# Editing a minibinder against the eIF3 subunit F-2 MPN domain

A phenylalanine on a target helix, surrounded by side chains from all three helices of a 68-residue minibinder, was the landmark of this site. The target was the MPN domain of eukaryotic translation initiation factor 3 subunit F-2 from Drosophila sechellia.

Target sequence: VFLKPLVLFQIIDAYDRRPKGDNQVMGTLLGRTKEDHIEITNCFTVPHKEHSENKRIDLDMAYASEVLELNMFAYPNERVLGWFCTGKSVSRSASLIHDYYVRECGERQPLHLLVDASLKNQRLSTRLYCAVEMG

Starting binder: SLAELIKILGISKEEYKKQRKEFEEAEKALRKNPKDPEVREKYINYQKKFQSFIEDYIFIYLKKLFLN

Backbone model:
């Protein structure tokens, strides 16, 4: 998997300017599939609500669908590849979010990019997960 | 940090804040009215502008690394 530096920059920027009260940023990954690798070339953020009482995260999937449509019209050579978040660990809501992106990705398994954008001690931590749900 | 990343890429803090603000405002408008054609067009235009701005600096930085 190739991650374009622009995409990582955009995630860090979105985290830095996130709304007060939010502990993370979430969004959609876009790009292309090549013969021997996947290229993540673009992204956009998707609004979410965090419910601290049960640690549930509600992603605005209607917004995600609208903006995905917009991006696909504007950038016809990019397709949805999966999603990202900036939390340190996978949320309890991850399976529901995963199911949405399975539907959007069609014939391939969605990627899940985990970015620790807190930059504590000036370290950037990224983890990439490929969904292994063989349905 | 983001400030450190901007410094490494050689981006002026003032110019970065201007470009970021323009895109941020277009994104906020899209979040309020995601189906409005004018809002959608503005979002794409500022997204492309912001991306091109950052990508130009990334390209220059990577080119310097290869020359070393």
């Amino acid at each position: 998997v190739f991650l374009k530096p622009l995409v990582l920059f955009q995630i860090i920027d979105a985290y830095d300017r996130r709304p007060k009260g939010d502990n993370q940023v979430m969004g959609t990954l876009l790009g292309r599939t090549k013969e021997d690798h996947i290229e993540i070339t673009n992204c956009f953020t998707v609004p979410h609500k965090e419910h601290s009482e049960n640690k549930r995260i509600d992603l605005d999937m209607a917004y995600a669908s609208e903006v995905l449509e917009l991006n696909m019209f504007a950038y016809p050579n990019e397709r949805v590849l999966g999603w990202f978040c900036t939390g340190k660990s996978v949320s309890r809501s991850a399976s529901l979010i995963h199911d949405y992106y399975v539907r959007e990705c069609g014939e391939r398994q969605p990627l899940h990019l985990l970015v620790d954008a807190s930059l504590k001690n000036q370290r950037l931590s990224t983890r990439l997960y490929c969904a292994v749900e063989m349905g | 940090s983001l400030a450190e990343l901007i410094k490494i890429l050689g981006i002026s803090k003032e110019e970065y804040k201007k470009q970021r603000k323009e895109f941020e405002e277009a994104e906020k408008a899209l979040r309020k009215n995601p189906k409005d054609p004018e809002v959608r067009e503005k979002y794409i235009n500022y997204q492309k502008k912001f991306q091109s701005f950052i990508e130009d600096y990334i390209f220059i930085y990577l080119k310097k690394l290869f020359l070393n």

Beside that phenylalanine, F9, the target offered a charged patch (D13, D16, R17) and a largely hydrophobic surface from Y63 to Y75. All structures and binding changes were computed, and none was measured at the bench. Each round edited the template, meaning the best design so far, and was compared with it.

## Round 1: K21R+K48Q

Binder K21, on helix 2, had no steady contact, while K48, on helix 3, rested against target Y75. With K21R+K48Q, predicted binding held steady, and the template stayed. R21 remained uninvolved and Q48 still met target Y75, suggesting that this contact needed no positive charge.

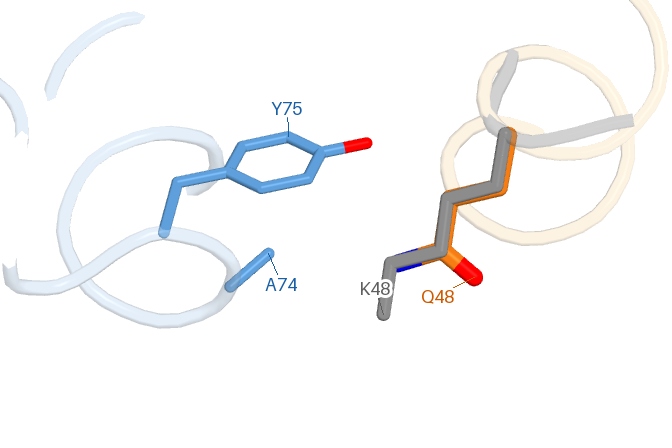
K48Q beside target A74 and Y75, with the old side chain gray, the new one orange and target residues blue. Each close-up shows one of several predicted models, with close polar atoms joined by dashes; the description keeps to bonds found in a majority of the models.

## Round 2: E27W+R40I+I44L+K48L

Binder E27 and R40 formed salt bridges with target R17 and E66, respectively, while I44 and K48 covered target L70, A74 and Y75. Introducing these edits brought a steep decline in predicted binding. The complex could not be modelled reliably, so the removal of two charge pairs was only a possible cause.

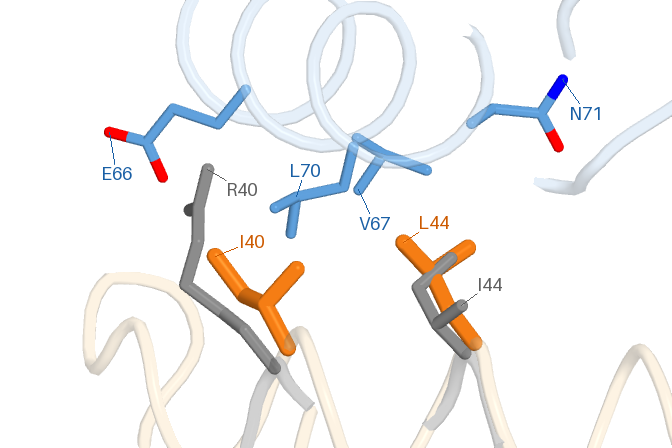
R40I+I44L near target E66 and L70, with the old binder laid onto the new pose.

## Round 3: R20K+R31E+I44K+Q47F

Binder R20 paired with target D13 and D16, and I44 touched target L70 and A74. Binder R31 and Q47 hydrogen-bonded to target T45 and Y75, respectively. The edited sequence was predicted to bind far more loosely. K20 kept the salt bridges, but both hydrogen bonds disappeared and K44 lost target L70. Any of these losses could have contributed.

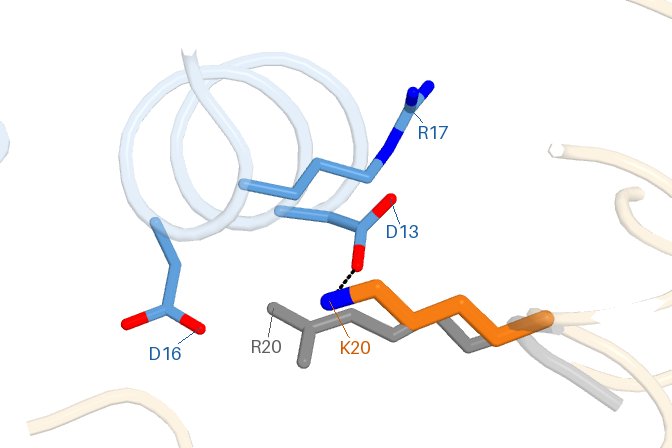
R20K beside target D13, D16 and R17.

## Round 4: R20D+F23Q+E27K+K35Y

Binder R20 and E27 complemented the charged patch, F23 grazed target R17, and loop residue K35 paired with target E66. With these edits, modelled binding weakened. D20 gained a salt bridge to target R17 but sat near acidic D13, while binder K27 faced that same arginine. Repulsion was a plausible cause, as was the salt bridge lost at position 35.

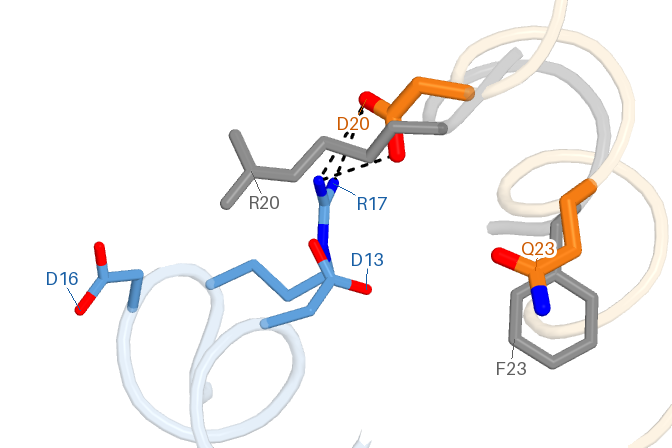
R20D+F23Q near target D13, D16 and R17.

## Round 5: S1M+L5F

At the binder's N terminus, S1 brushed target L119, and L5, on helix 1, lay against target F9. Introducing S1M+L5F improved predicted binding, and this became the template. M1 reached target I12, L119 and L124, while F5 touched both target F9 and I12. Broader hydrophobic burial probably helped, though neither edit was tested alone.

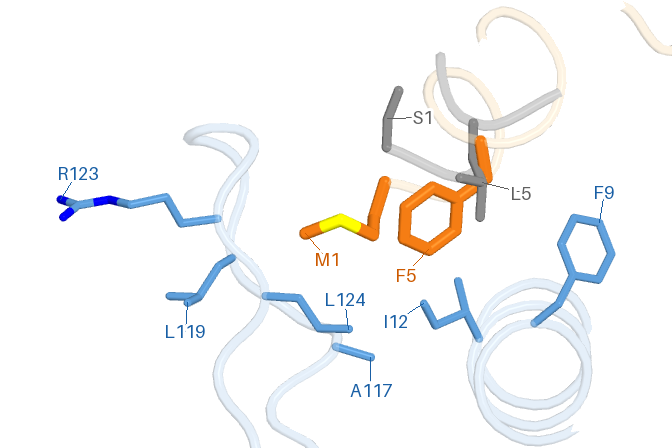
S1M+L5F among target F9, I12, L119 and L124.

## Round 6: K42A+Q47L+K48Q+L67G

Binder Q47 and K48 both contacted target Y75, whereas K42 and L67 had no steady partner. The sequence containing these edits was predicted to bind slightly more tightly, and all four were carried forward. L47 gave up a hydrogen bond, but Q48 made one to the backbone of target A74. That may have helped, although K48Q had brought no gain alongside K21R.

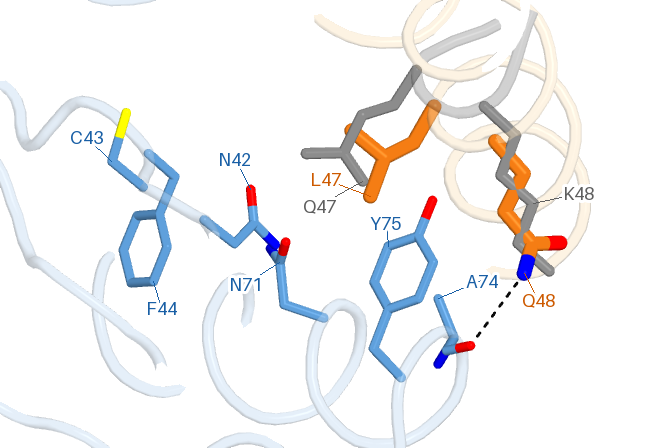
Q47L+K48Q near target N71, A74 and Y75.

## Round 7: I54F

Binder I54, on helix 3, nestled against target L6 and F9. With I54F, predicted binding weakened sharply. The ring kept only target F9, and binder M1 and F5 both lost target I12. The larger side chain may have fitted poorly and disturbed the neighbouring N-terminal packing.

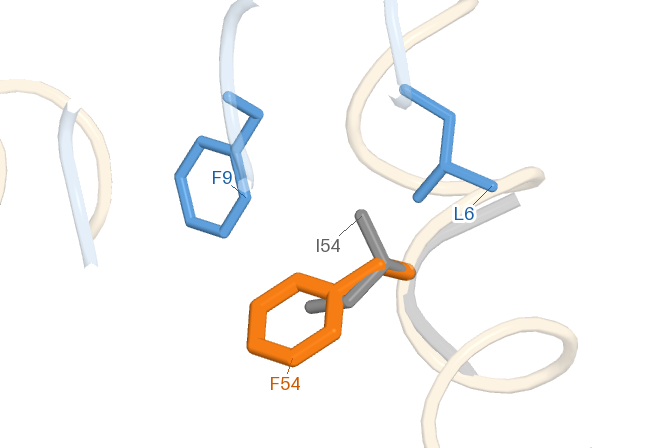
I54F beside target L6 and F9.

## Round 8: F5L+E55M

Binder F5 touched target F9 and I12, while E55 paired with target K4 and leaned on L6. Introducing F5L+E55M produced no real shift in computed binding, so the template stood. L5 kept both partners, and M55 lay against target K4 and L6. Apparently neither the ring nor the salt bridge was essential.

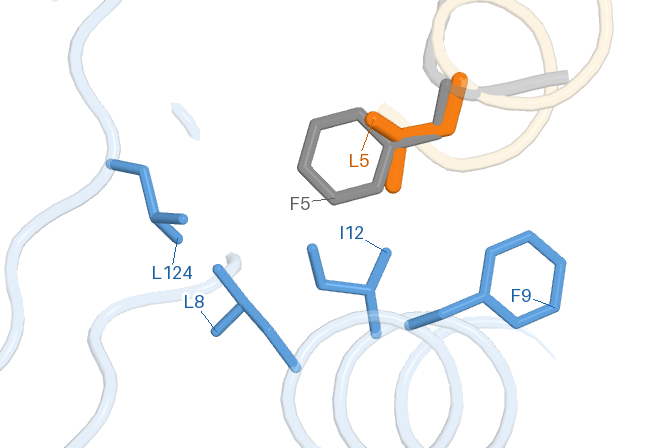
F5L near target F9, I12 and L124.

## Round 9: I6L+I44V+N45Y+Q48E

Binder I6 touched target F9, I44 covered target L70, F73 and A74, and Q48 bonded to the target backbone. N45 had no steady contact. The edited sequence was predicted to bind about as tightly and was not kept. E48 lost the hydrogen bond, but binder L6 and V44 preserved most of the hydrophobic packing, which seemed sufficient.

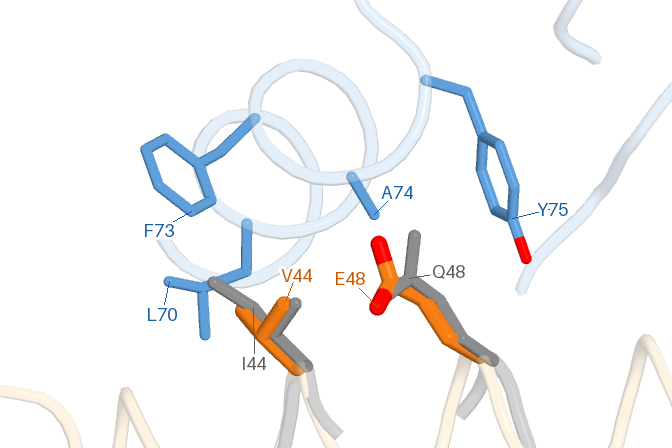
I44V+Q48E beside target L70, F73, A74 and Y75.

## Round 10: E27Y

Binder E27, on helix 2, formed a salt bridge with target R17. With E27Y, modelled binding became much weaker. The tyrosine hydrogen-bonded to target T45 and touched Y63, but the charge pair vanished and binder M1 lost target L119 and L124. The new contacts seemingly could not repay the missing charge or the altered fit.

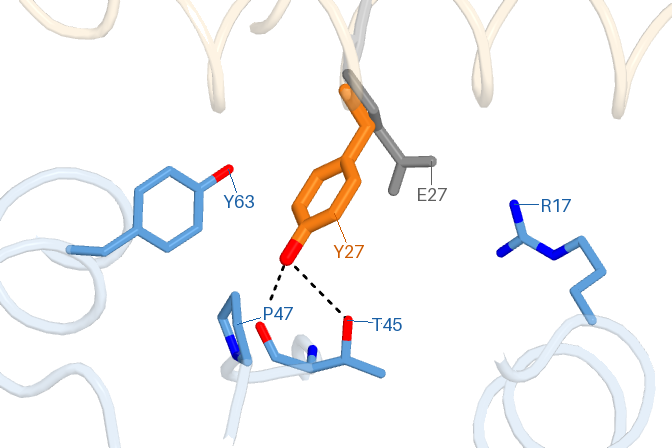
E27Y among target R17, T45, P47 and Y63.

## Round 11: L47Y+Q51N

On helix 3, binder L47 skimmed target N71 and Y75, while Q51 hydrogen-bonded to target Q10, N42 and Y75. Introducing L47Y+Q51N led to a decline in predicted binding. Y47 bonded to target N42 and the C43 backbone, and N51 kept only the bond to target Q10. Binder M1 lost its hydrophobic partners, perhaps because the binder shifted to accommodate the tyrosine.

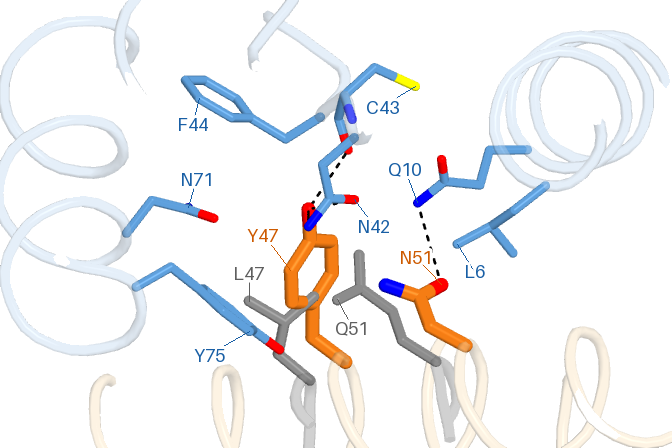
L47Y+Q51N near target Q10, N42, C43 and Y75.

## Round 12: L9E+R31K+Q51S+E55D

Binder L9 touched target F9, R31 touched target Y63, and Q51 and E55 both met target L6 while making polar contacts. The sequence containing these edits was expected to bind far more loosely. No dependable binding arrangement emerged. Placing a charge beside target F9 was one suspect, and shortening two helix 3 side chains was another.

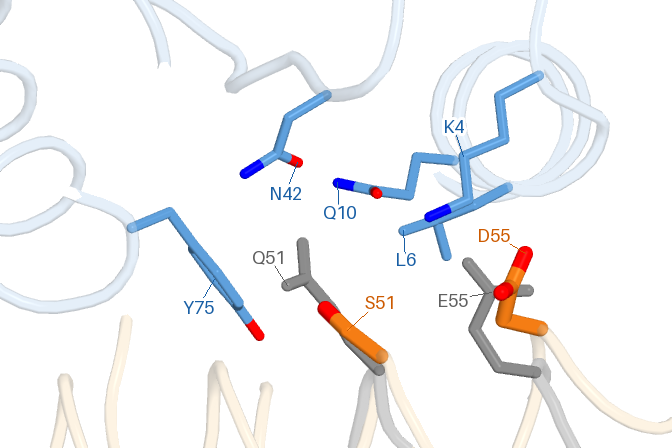
Q51S+E55D near target K4, L6 and Q10.

## Round 13: Q51N

Binder Q51 lay against target L6 and hydrogen-bonded to target Q10, N42 and Y75. With Q51N alone, predicted binding held steady, leaving the template unchanged. The shorter amide kept its bonds to target Q10 and Y75. This pointed to L47Y, alone or in combination, as the liability in round 11.

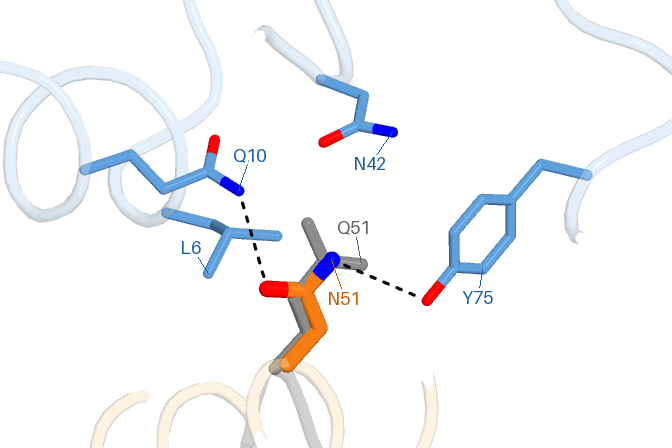
Q51N beside target L6, Q10, N42 and Y75.

## Round 14: R20W+Q51M

In this template, binder R20 lay along target R17 despite their like charges, and Q51 held its hydrogen bonds. Introducing R20W+Q51M caused a large drop in computed binding. The binder's placement was too uncertain for contacts to explain the result or separate the edits.

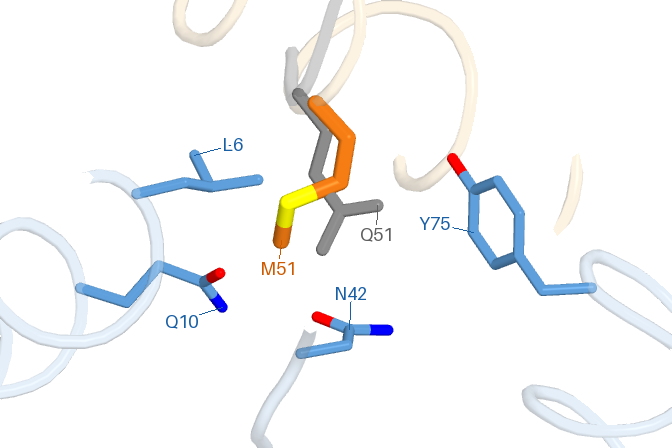
Q51M near target L6, Q10, N42 and Y75.

## Round 15: Q51W

Besides hydrogen bonding, binder Q51 pressed against target L6, Q10 and Y75. The sequence containing Q51W was predicted to bind more tightly and became the template. Tryptophan gave up the hydrogen bonds but spanned target L6, F9 and Q10, and binder L47 settled against target N71 and Y75. Extending the hydrophobic cluster probably outweighed the polar losses.

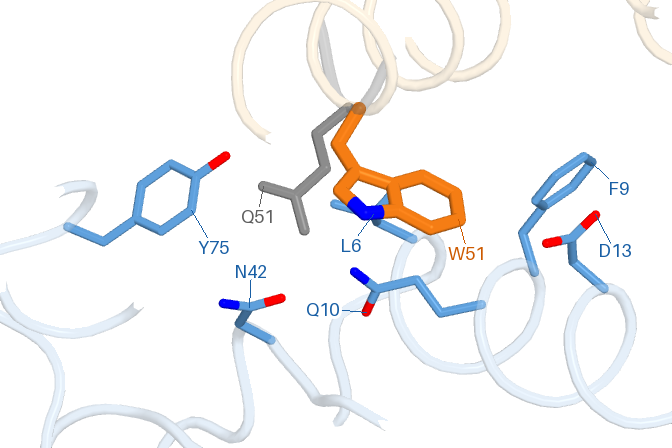
Q51W among target L6, F9, Q10 and Y75.

## Round 16: R31Y+Y57A

Binder R31 now paired with target D60 and touched P47 and Y63, while binder Y57 had no steady contact. With R31Y+Y57A, predicted binding was about the same, and the edits were not kept. Y31 retained both packing partners, suggesting that the salt bridge was dispensable.

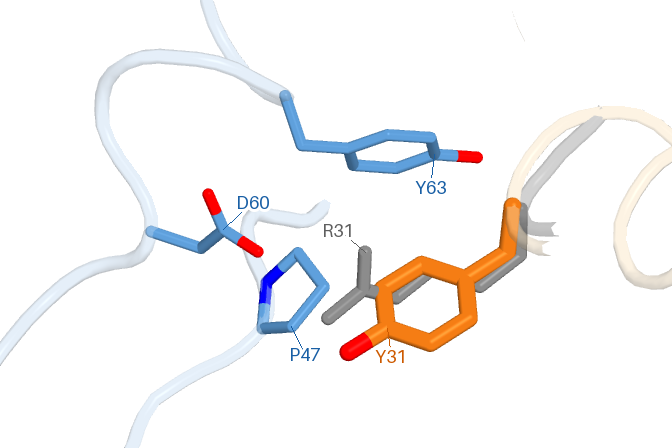
R31Y beside target P47, D60 and Y63.

## The resulting design and the target's preferences

The best design came from round 15 and carried S1M+L5F+K42A+Q47L+K48Q+Q51W+L67G. It was predicted to bind far better than the start, with a confidently modelled interface.

Final binder: MLAEFIKILGISKEEYKKQRKEFEEAEKALRKNPKDPEVREAYINYLQKFWSFIEDYIFIYLKKLFGN

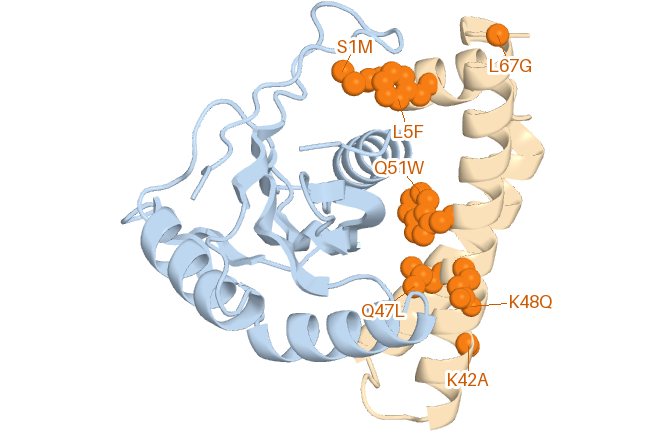
The final complex, with the target pale blue, the binder pale orange and side chains that differ from the start as orange spheres.

The predictions favored a hydrophobic collar around target F9 and its neighbours L6 and I12, built from binder positions 1, 2, 5, 6, 9, 51, 54 and 58. Tryptophan at 51 was the only gain isolated to one edit. Methionine at 1 likely helped, since position 5 tolerated a return to leucine. Bulk was not welcome everywhere, as position 54 strongly preferred isoleucine to phenylalanine.

Near the target's charged patch, the favored designs kept binder R20 and E27. Every variant replacing either fared worse, although only E27 was changed alone, and binder E24 had taken over the pairing with target R17 in the final model. Around target L70, they kept hydrophobic binder residues at 30, 43 and 44, with K35 and R40 facing acidic target E66.

Binder positions 31, 48 and 55 tolerated some change. The predictions argued against tyrosine at 27 and, less certainly because other edits came along, against aromatics at 47, reversed charges at 20 and 27, and a charge at 9.